Side-chain changes in a minibinder against a Nitrospira cupin

The surface covered by this binder consisted mainly of beta strands, bordered by loops and the N-terminal segment of the target, a cupin type-2 domain-containing protein from Nitrospira. The binder was a helical miniprotein of 85 residues.

Target sequence: MDVANLKNIAGVSELNKRGRVLARIGEVDVCVSRFSQHPKWEIHPNGEEVLVGISGELSLVILDEVNPKTIVLKSGDVAVIPQNTWHSPIPNGEVSVLSMGDYAGTTISNSDDPRV

Starting binder sequence: SEEEEELREEFLEALFEFLQFIAENIPSSEEAREAFKMFIKAIKKLVKARASSGNPSGSEYRRRLRRLIRILRRLRRKVERKLSQ

Computed backbone of the complex, before any changes:
């Protein structure tokens, strides 16, 4: 599998899905997804998540402190989301993302503040 | 810049080659798991430094990308050598 094939696979992602799982390494799923809408908030209780931008622009909001932190991911940019931390991956148009994490117990929330 | 864009492409290529190698050759192997853990550790160091200093400068960002590319290629070669024993 090469870079071009992985980018094409990213086009099958839909809202509320992690997209295509490319590999499982221990308990970590390596996934590629392509999306233009996403639920407001996600949380992964079992571990950190690594995100790598493939194409497009993603605004990642992380609630790891009282004030939210926003990170912009473009192609080749990397972010690490701490374990058990609410975050919101907000696409600017259509984006493709590589994600790596242990998604057991993953929960989503569409509330304005998922911590309440 | 054009240099940053070229490095981003080279990084993504090296990363997908590494992940494809891990996924195709030794997904349950101890050596593959260790290589993946070392890669995650390297990513965390890069992201941590970026968060501490805000947005990295162009030269600092390019230096970090080149370092990640080298790490990915070294980790792949290390696993390849183990498999050839």
């Amino acid at each position: 599998m090469d870079v071009a094939n992985l980018k094409n696979i990213a086009g099958v992602s839909e809202l509320n899905k992690r997209g295509r799982v490319l590999a499982r390494i221990g308990e970590v799923d390596v996934c590629v997804s392509r999306f233009s809408q996403h639920p407001k908030w996600e949380i992964h209780p079992n571990g950190e998540e690594v995100l790598v931008g493939i194409s497009g622009e993603l605004s990642l909001v992380i609630l790891d402190e009282v004030n939210p932190k926003t990170i912009v991911l473009k192609s080749g940019d990397v972010a690490v989301i701490p374990q058990n931390t609410w975050h919101s991956p907000i696409p600017n148009g259509e984006v493709s993302v590589l994600s790596m994490g242990d998604y057991a117990g993953t929960t989503i929330s569409n509330s304005d503040d998922p911590r309440v | 810049s054009e240099e940053e864009e070229e490095l981003r492409e080279e990084f993504l290529e090296a990363l997908f080659e590494f992940l494809q190698f891990i996924a195709e050759n030794i997904p349950s192997s101890e050596e593959a798991r260790e290589a993946f853990k070392m890669f995650i550790k390297a990513i965390k160091k890069l992201v941590k430094a970026r968060a501490s200093s805000g947005n990295p400068s162009g030269s600092e960002y390019r230096r970090r990308l080149r370092r990640l590319i080298r790490i990915l290629r070294r980790l792949r070669r290390k696993v390849e050598r183990k498999l050839s024993q």

The binder's first two helices lay against the target. Each trial mutated the best design so far, the incumbent, and was compared with it. All structures and effects on binding were computed predictions, not measurements.

Trial 1 made p.Leu19Ile + p.Ile43Asp, and predicted binding was greatly reduced. Binder Leu19 had rested on target Leu98, and binder Ile43 on target Val50 and Val78. The variant could not be placed reliably. Burying a carboxylate against valines was probably costly, although the altered branching at position 19 may also have mattered.

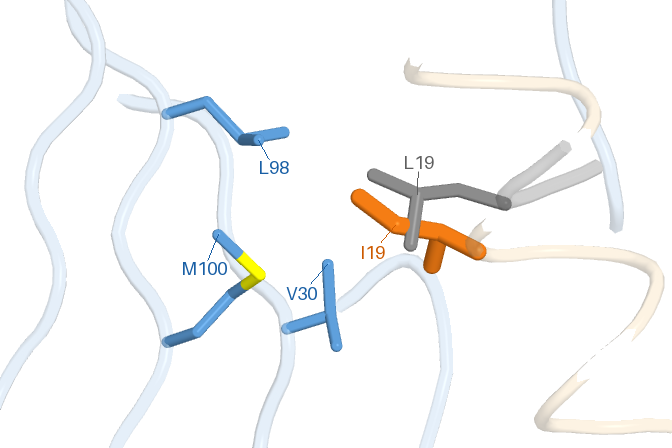
The p.Leu19Ile site, with the old side chain gray, the new one orange, and target Val30, Leu98 and Met100 blue. Only one of the repeated predictions is pictured each time, with dashes for its possible hydrogen bonds; a bond that most other predictions lack is treated as absent in the text.

In trial 2, p.Gln20Leu + p.Phe36Glu came out far behind in the prediction. Binder Gln20 had hydrogen-bonded to the backbone of target Met1 and Asp2, which a leucine side chain cannot do. Binder Phe36 had covered target Ile25, Val28, Val30 and Met100, whereas glutamate kept only Val28 and Met100 and brought charge to a nonpolar patch. Binder Leu15 also lost target Leu98.

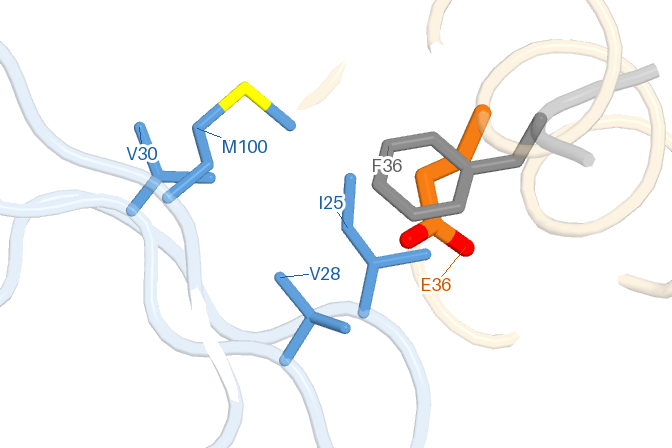
The p.Phe36Glu mutation beside target Ile25, Val28, Val30 and Met100.

Trial 3, p.Leu12Ile + p.Phe36Ala, sharply reduced predicted binding. Binder Leu12 had lain against target Ser75 and Gly76, and no dependable arrangement emerged for the variant. Alanine probably left the patch under binder Phe36 uncovered, while beta-branched isoleucine may have suited the helix less well.

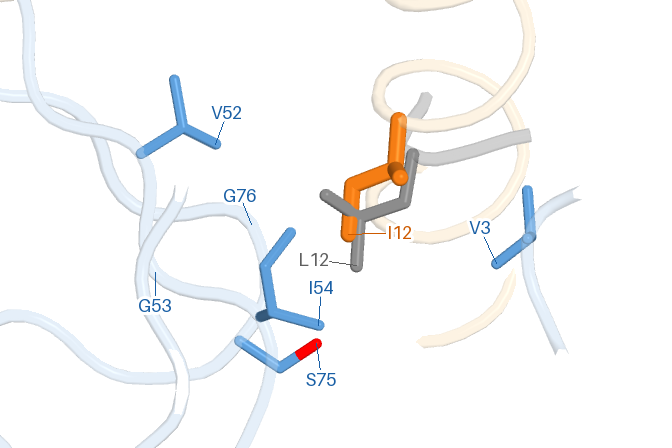
The p.Leu12Ile mutation near target Val52, Ile54, Ser75 and Gly76.

With p.Phe11His + p.Leu65Ser, trial 4 fell far behind in the prediction. Binder Phe11 had contacted target Gly76 and Val78, while binder Leu65 had no consistent target contact. The new complex was uncertain, but both replacements were more polar and could have weakened the interface or the binder's own packing.

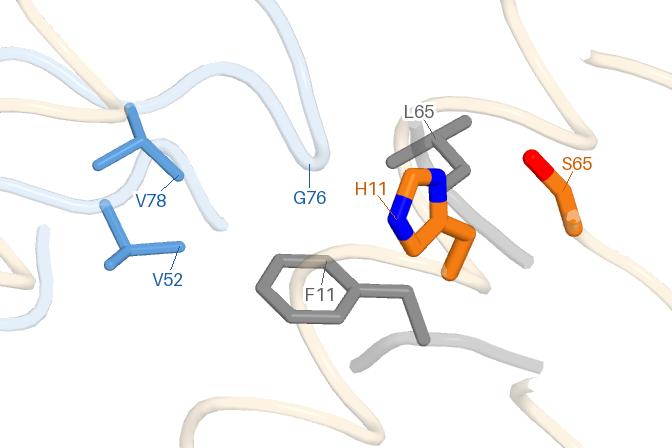
The p.Phe11His + p.Leu65Ser variant overlaid on the incumbent's pose, with target Val52, Gly76 and Val78.

Trial 5 combined p.Phe11His + p.Lys44Ala, and predicted binding dropped steeply. Besides making the ring at binder position 11 polar, it removed the lysine that had formed a salt bridge with target Glu48. No trustworthy placement resulted, and neither mutation could be blamed alone.

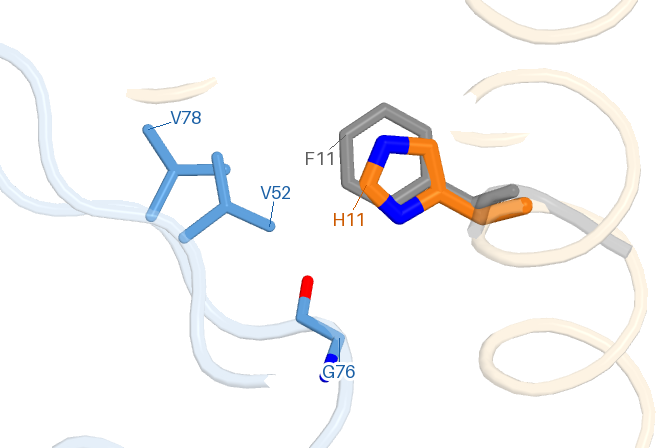
The p.Phe11His mutation facing target Val52, Gly76 and Val78.

Trial 6 introduced p.Phe11Leu + p.Ile40Leu and came out behind in the prediction. Binder Leu11 only grazed target Gly76 and no longer covered Val78, suggesting that a nonpolar side chain needed the ring's reach here. Binder residue 40 brushed target Val50 before and after, and binder Phe36 lost target Val30.

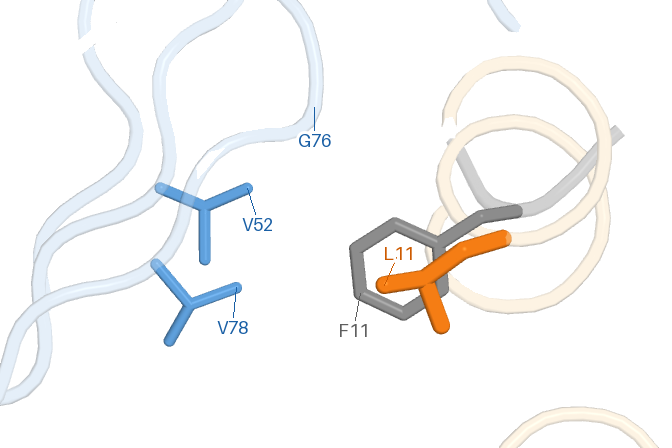
The p.Phe11Leu mutation with target Val52, Gly76 and Val78.

For p.Phe36Ala + p.Arg50Asp in trial 7, predicted binding was heavily reduced. Binder Arg50 had only skimmed target Val72, Asp77 and Val78. The variant's position was unresolved. Losing the broad contact of binder Phe36 was a plausible cause, as was repulsion between the new aspartate and target Asp77.

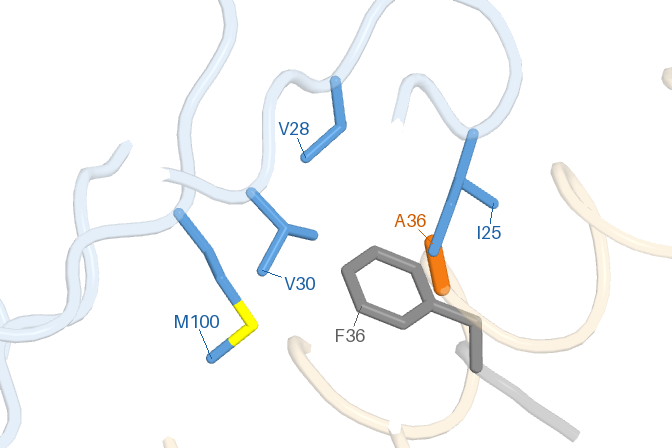
The p.Phe36Ala mutation opposite target Ile25, Val28, Val30 and Met100.

Trial 8 made p.Lys44Ile + p.Leu65Tyr, and predicted binding was improved. Binder Ile44 gave up the salt bridge to target Glu48 but still touched it, and added target Val50 and Val80. Binder Lys48 took over the bridge. From the third helix, binder Tyr65 lay against target Gly76 and hydrogen-bonded to its backbone. Binder Ile40 also replaced Phe39 against target Met100. Either the wider nonpolar contact or the hydrogen bond could have helped, and both mutations were carried forward.

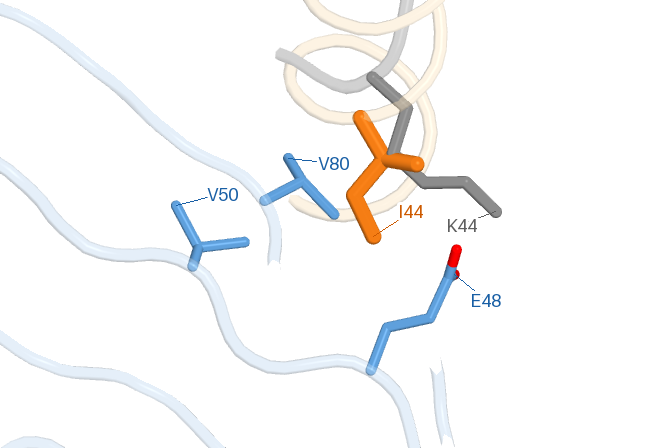
The p.Lys44Ile mutation beside target Glu48, Val50 and Val80.

In trial 9, p.Ile40Leu came out ahead in the prediction and joined the incumbent. Binder Leu40 kept target Met100 and also reached Val28, probably because leucine branches farther from the backbone. This pointed to p.Phe11Leu as the liability in trial 6, although the surrounding sequence had since changed.

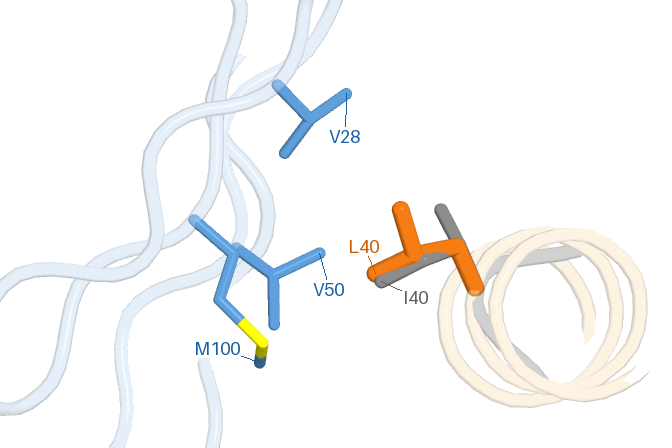
The p.Ile40Leu mutation among target Val28, Val50 and Met100.

Trial 10, p.Phe11Ile + p.Phe36Met, left predicted binding greatly reduced. Binder Phe11 had rested on target Val78, and binder Phe36 on the patch around target Val28. Both replacements were hydrophobic, yet the variant lacked a reliable placement, suggesting that ring size or shape mattered at one or both positions.

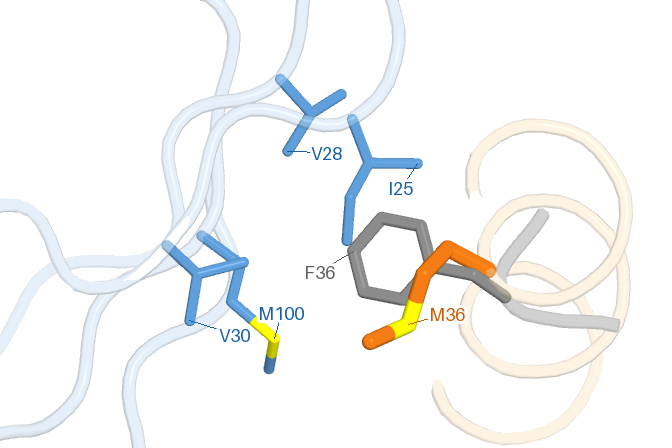
The p.Phe36Met mutation overlaid on the incumbent's pose, with target Ile25, Val28, Val30 and Met100.

The mutation in trial 11, p.Arg8Trp, put the design far behind in the prediction. Binder Arg8 had hydrogen-bonded to the backbone of target Ser75, touched Gly76 and formed a salt bridge with Asp77. The new contacts were uncertain, but a bulky, neutral ring probably could not replace a flexible, charged side chain at this polar edge.

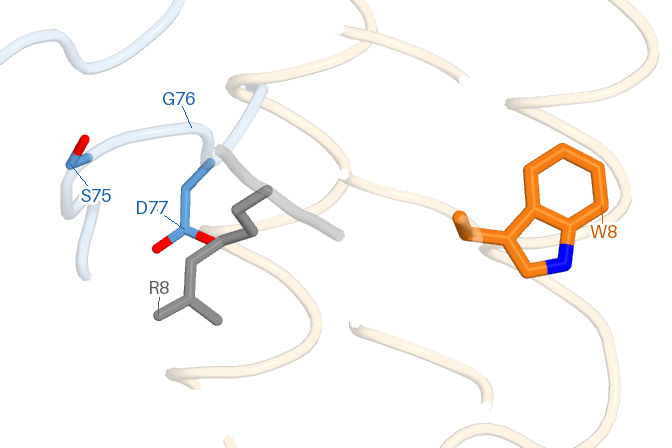
The p.Arg8Trp mutation overlaid on the incumbent's pose, with target Ser75, Gly76 and Asp77.

Trial 12 paired p.Arg8Ala + p.Lys48Phe, sharply reducing predicted binding. These mutations removed the positive partners of target Asp77 and Glu48, and no convincing complex emerged. The result was consistent with a role for charge pairing, without separating the two sites.

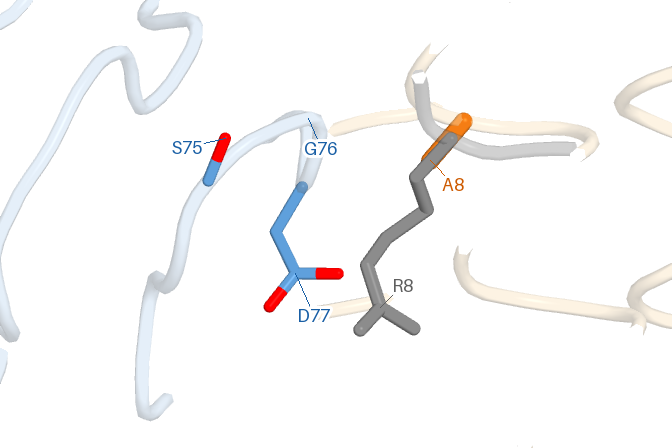
The p.Arg8Ala mutation overlaid on the incumbent's pose, with target Ser75, Gly76 and Asp77.

In trial 13, p.Leu19Asp + p.Leu40Phe came out far behind in the prediction. Binder Leu19 had met target Leu98, and binder Leu40 had met target Val28 and Met100. The variant had no settled position. Aspartate may have been costly to bury, and phenylalanine may have crowded a space that fitted leucine.

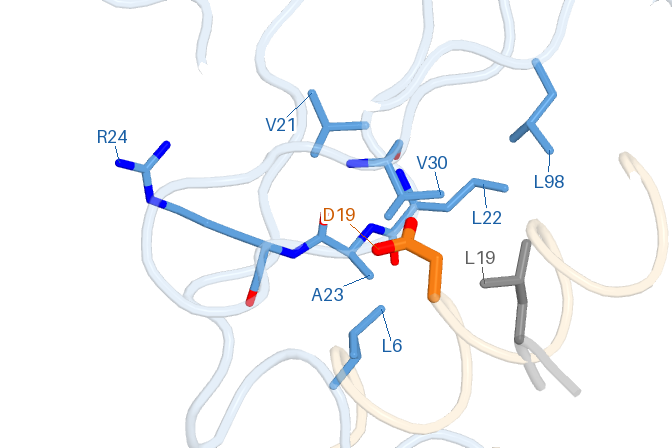
The p.Leu19Asp mutation overlaid on the incumbent's pose, near target Leu6, Ala23, Val30 and Leu98.

Trial 14 brought in p.Phe36Ile + p.Ala51Leu, and predicted binding was much reduced. Binder Ile36 retained only target Ile25, and binder Leu40 lost target Val28. Binder Ala51 had faintly touched target Lys69, while leucine there found no lasting partner. The shorter, branched residue at position 36 apparently could not span the patch.

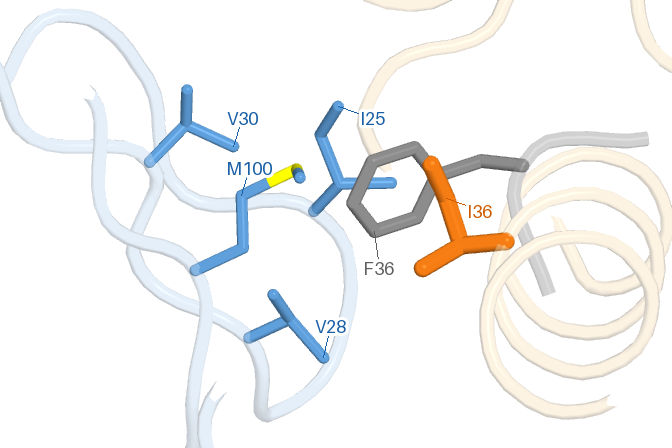
The p.Phe36Ile mutation facing target Ile25, Val28, Val30 and Met100.

With p.Gln20Leu + p.Ile43Tyr, trial 15 landed far behind in the prediction. By then binder Gln20 only brushed target Val3, whereas binder Ile43 still sat on target Val50 and Val78. Crowding by tyrosine seemed the likelier cause, though the variant's placement was too uncertain to show it.

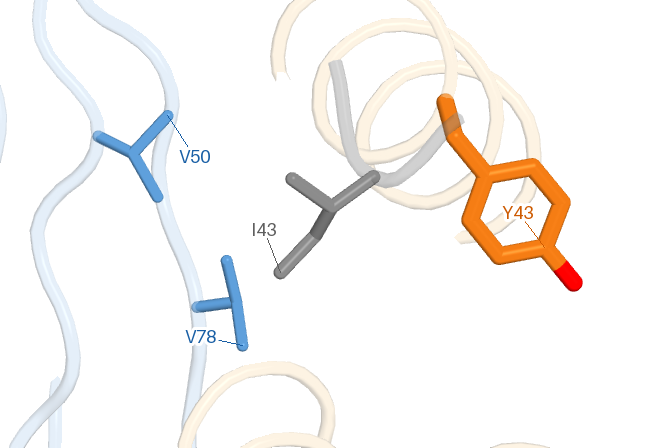
The p.Ile43Tyr mutation overlaid on the incumbent's pose, with target Val50 and Val78.

Trial 16, p.Ile26His + p.Arg64Phe, improved predicted binding. Binder loop residue 26 lost its contact with target Ile25. Binder Phe64, however, reached target Val78, where arginine had made no consistent contact, and binder Arg50 gained a hydrogen bond to that valine's backbone. These gains plausibly outweighed the loss, although neither mutation was tested alone. Both entered the incumbent.

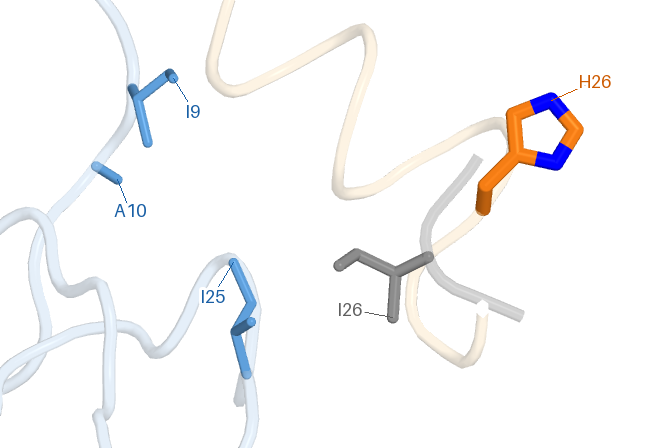
The p.Ile26His mutation near target Ile9, Ala10 and Ile25.

After p.Phe16Tyr + p.Ile44Val in trial 17, predicted binding was essentially unchanged. Binder Tyr16 kept target Leu6 but exchanged Met1 and Ile54 for Lys7. The smaller binder Val44 held target Val80 and lost Glu48 and Val50. The contacts did not explain why these losses were tolerated, and the incumbent stayed.

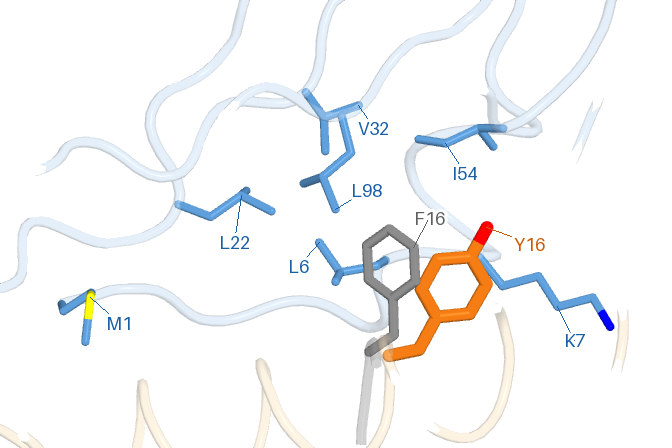
The p.Phe16Tyr mutation near target Met1, Leu6, Lys7 and Ile54.

Trial 18 made p.Phe36Tyr and came out behind in the prediction. Binder Tyr36 still covered target Ile25, Val28, Val30 and Met100, so lost contacts were not the explanation. Its hydroxyl may have shed water without finding a hydrogen-bond partner among these nonpolar side chains.

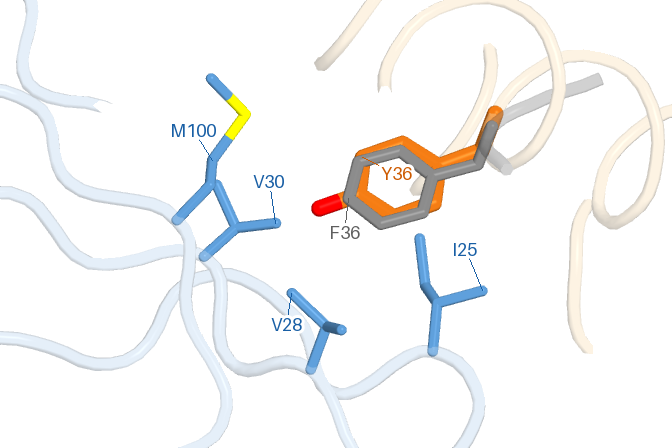
The p.Phe36Tyr mutation against target Ile25, Val28, Val30 and Met100.

The best design was therefore that of trial 16, carrying p.Ile26His + p.Ile40Leu + p.Lys44Ile + p.Arg64Phe + p.Leu65Tyr. It came out far ahead of the starting binder in the prediction, with a confidently modelled interface.

Final binder sequence: SEEEEELREEFLEALFEFLQFIAENHPSSEEAREAFKMFLKAIIKLVKARASSGNPSGSEYRRFYRRLIRILRRLRRKVERKLSQ

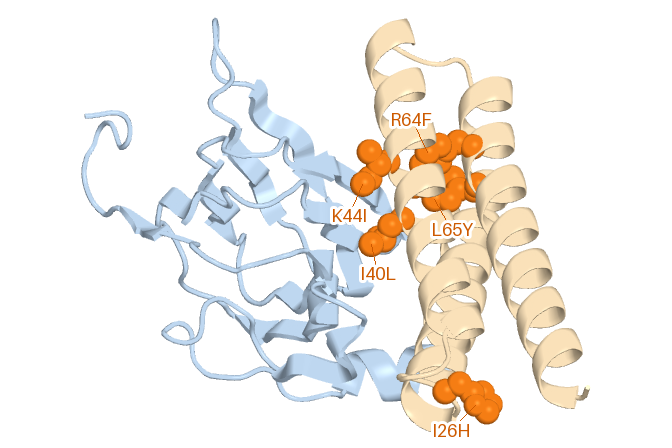
The final complex, with the target pale blue, the binder pale orange and the mutated side chains as orange spheres.

Overall, the predictions favored closely fitted hydrophobic side chains over the target's strands. At binder position 36, they preferred phenylalanine, even to tyrosine, for spanning target Ile25, Val28, Val30 and Met100, and beside it they preferred Leu40 to isoleucine. Binder Ile43, Ile44 and Val47 covered the patch of target Val50, Val78 and Val80, with binder Phe11 and Phe64 also meeting target Val78. Binder Leu15 and Leu19 covered target Leu98. Tyrosine at binder position 16 and valine at 44 were tolerated together.

Around this center, the predictions favored polar partners: binder Arg8, Tyr65 and Arg50 for the backbone of target Ser75, Gly76 and Val78, respectively, and binder Lys48 for target Glu48. They argued against replacing binder Arg8 and, mostly on the evidence of paired mutations, against smaller or more polar residues at binder positions 11 and 36, acids at 19 and 43, and bulky rings at 40 and 43.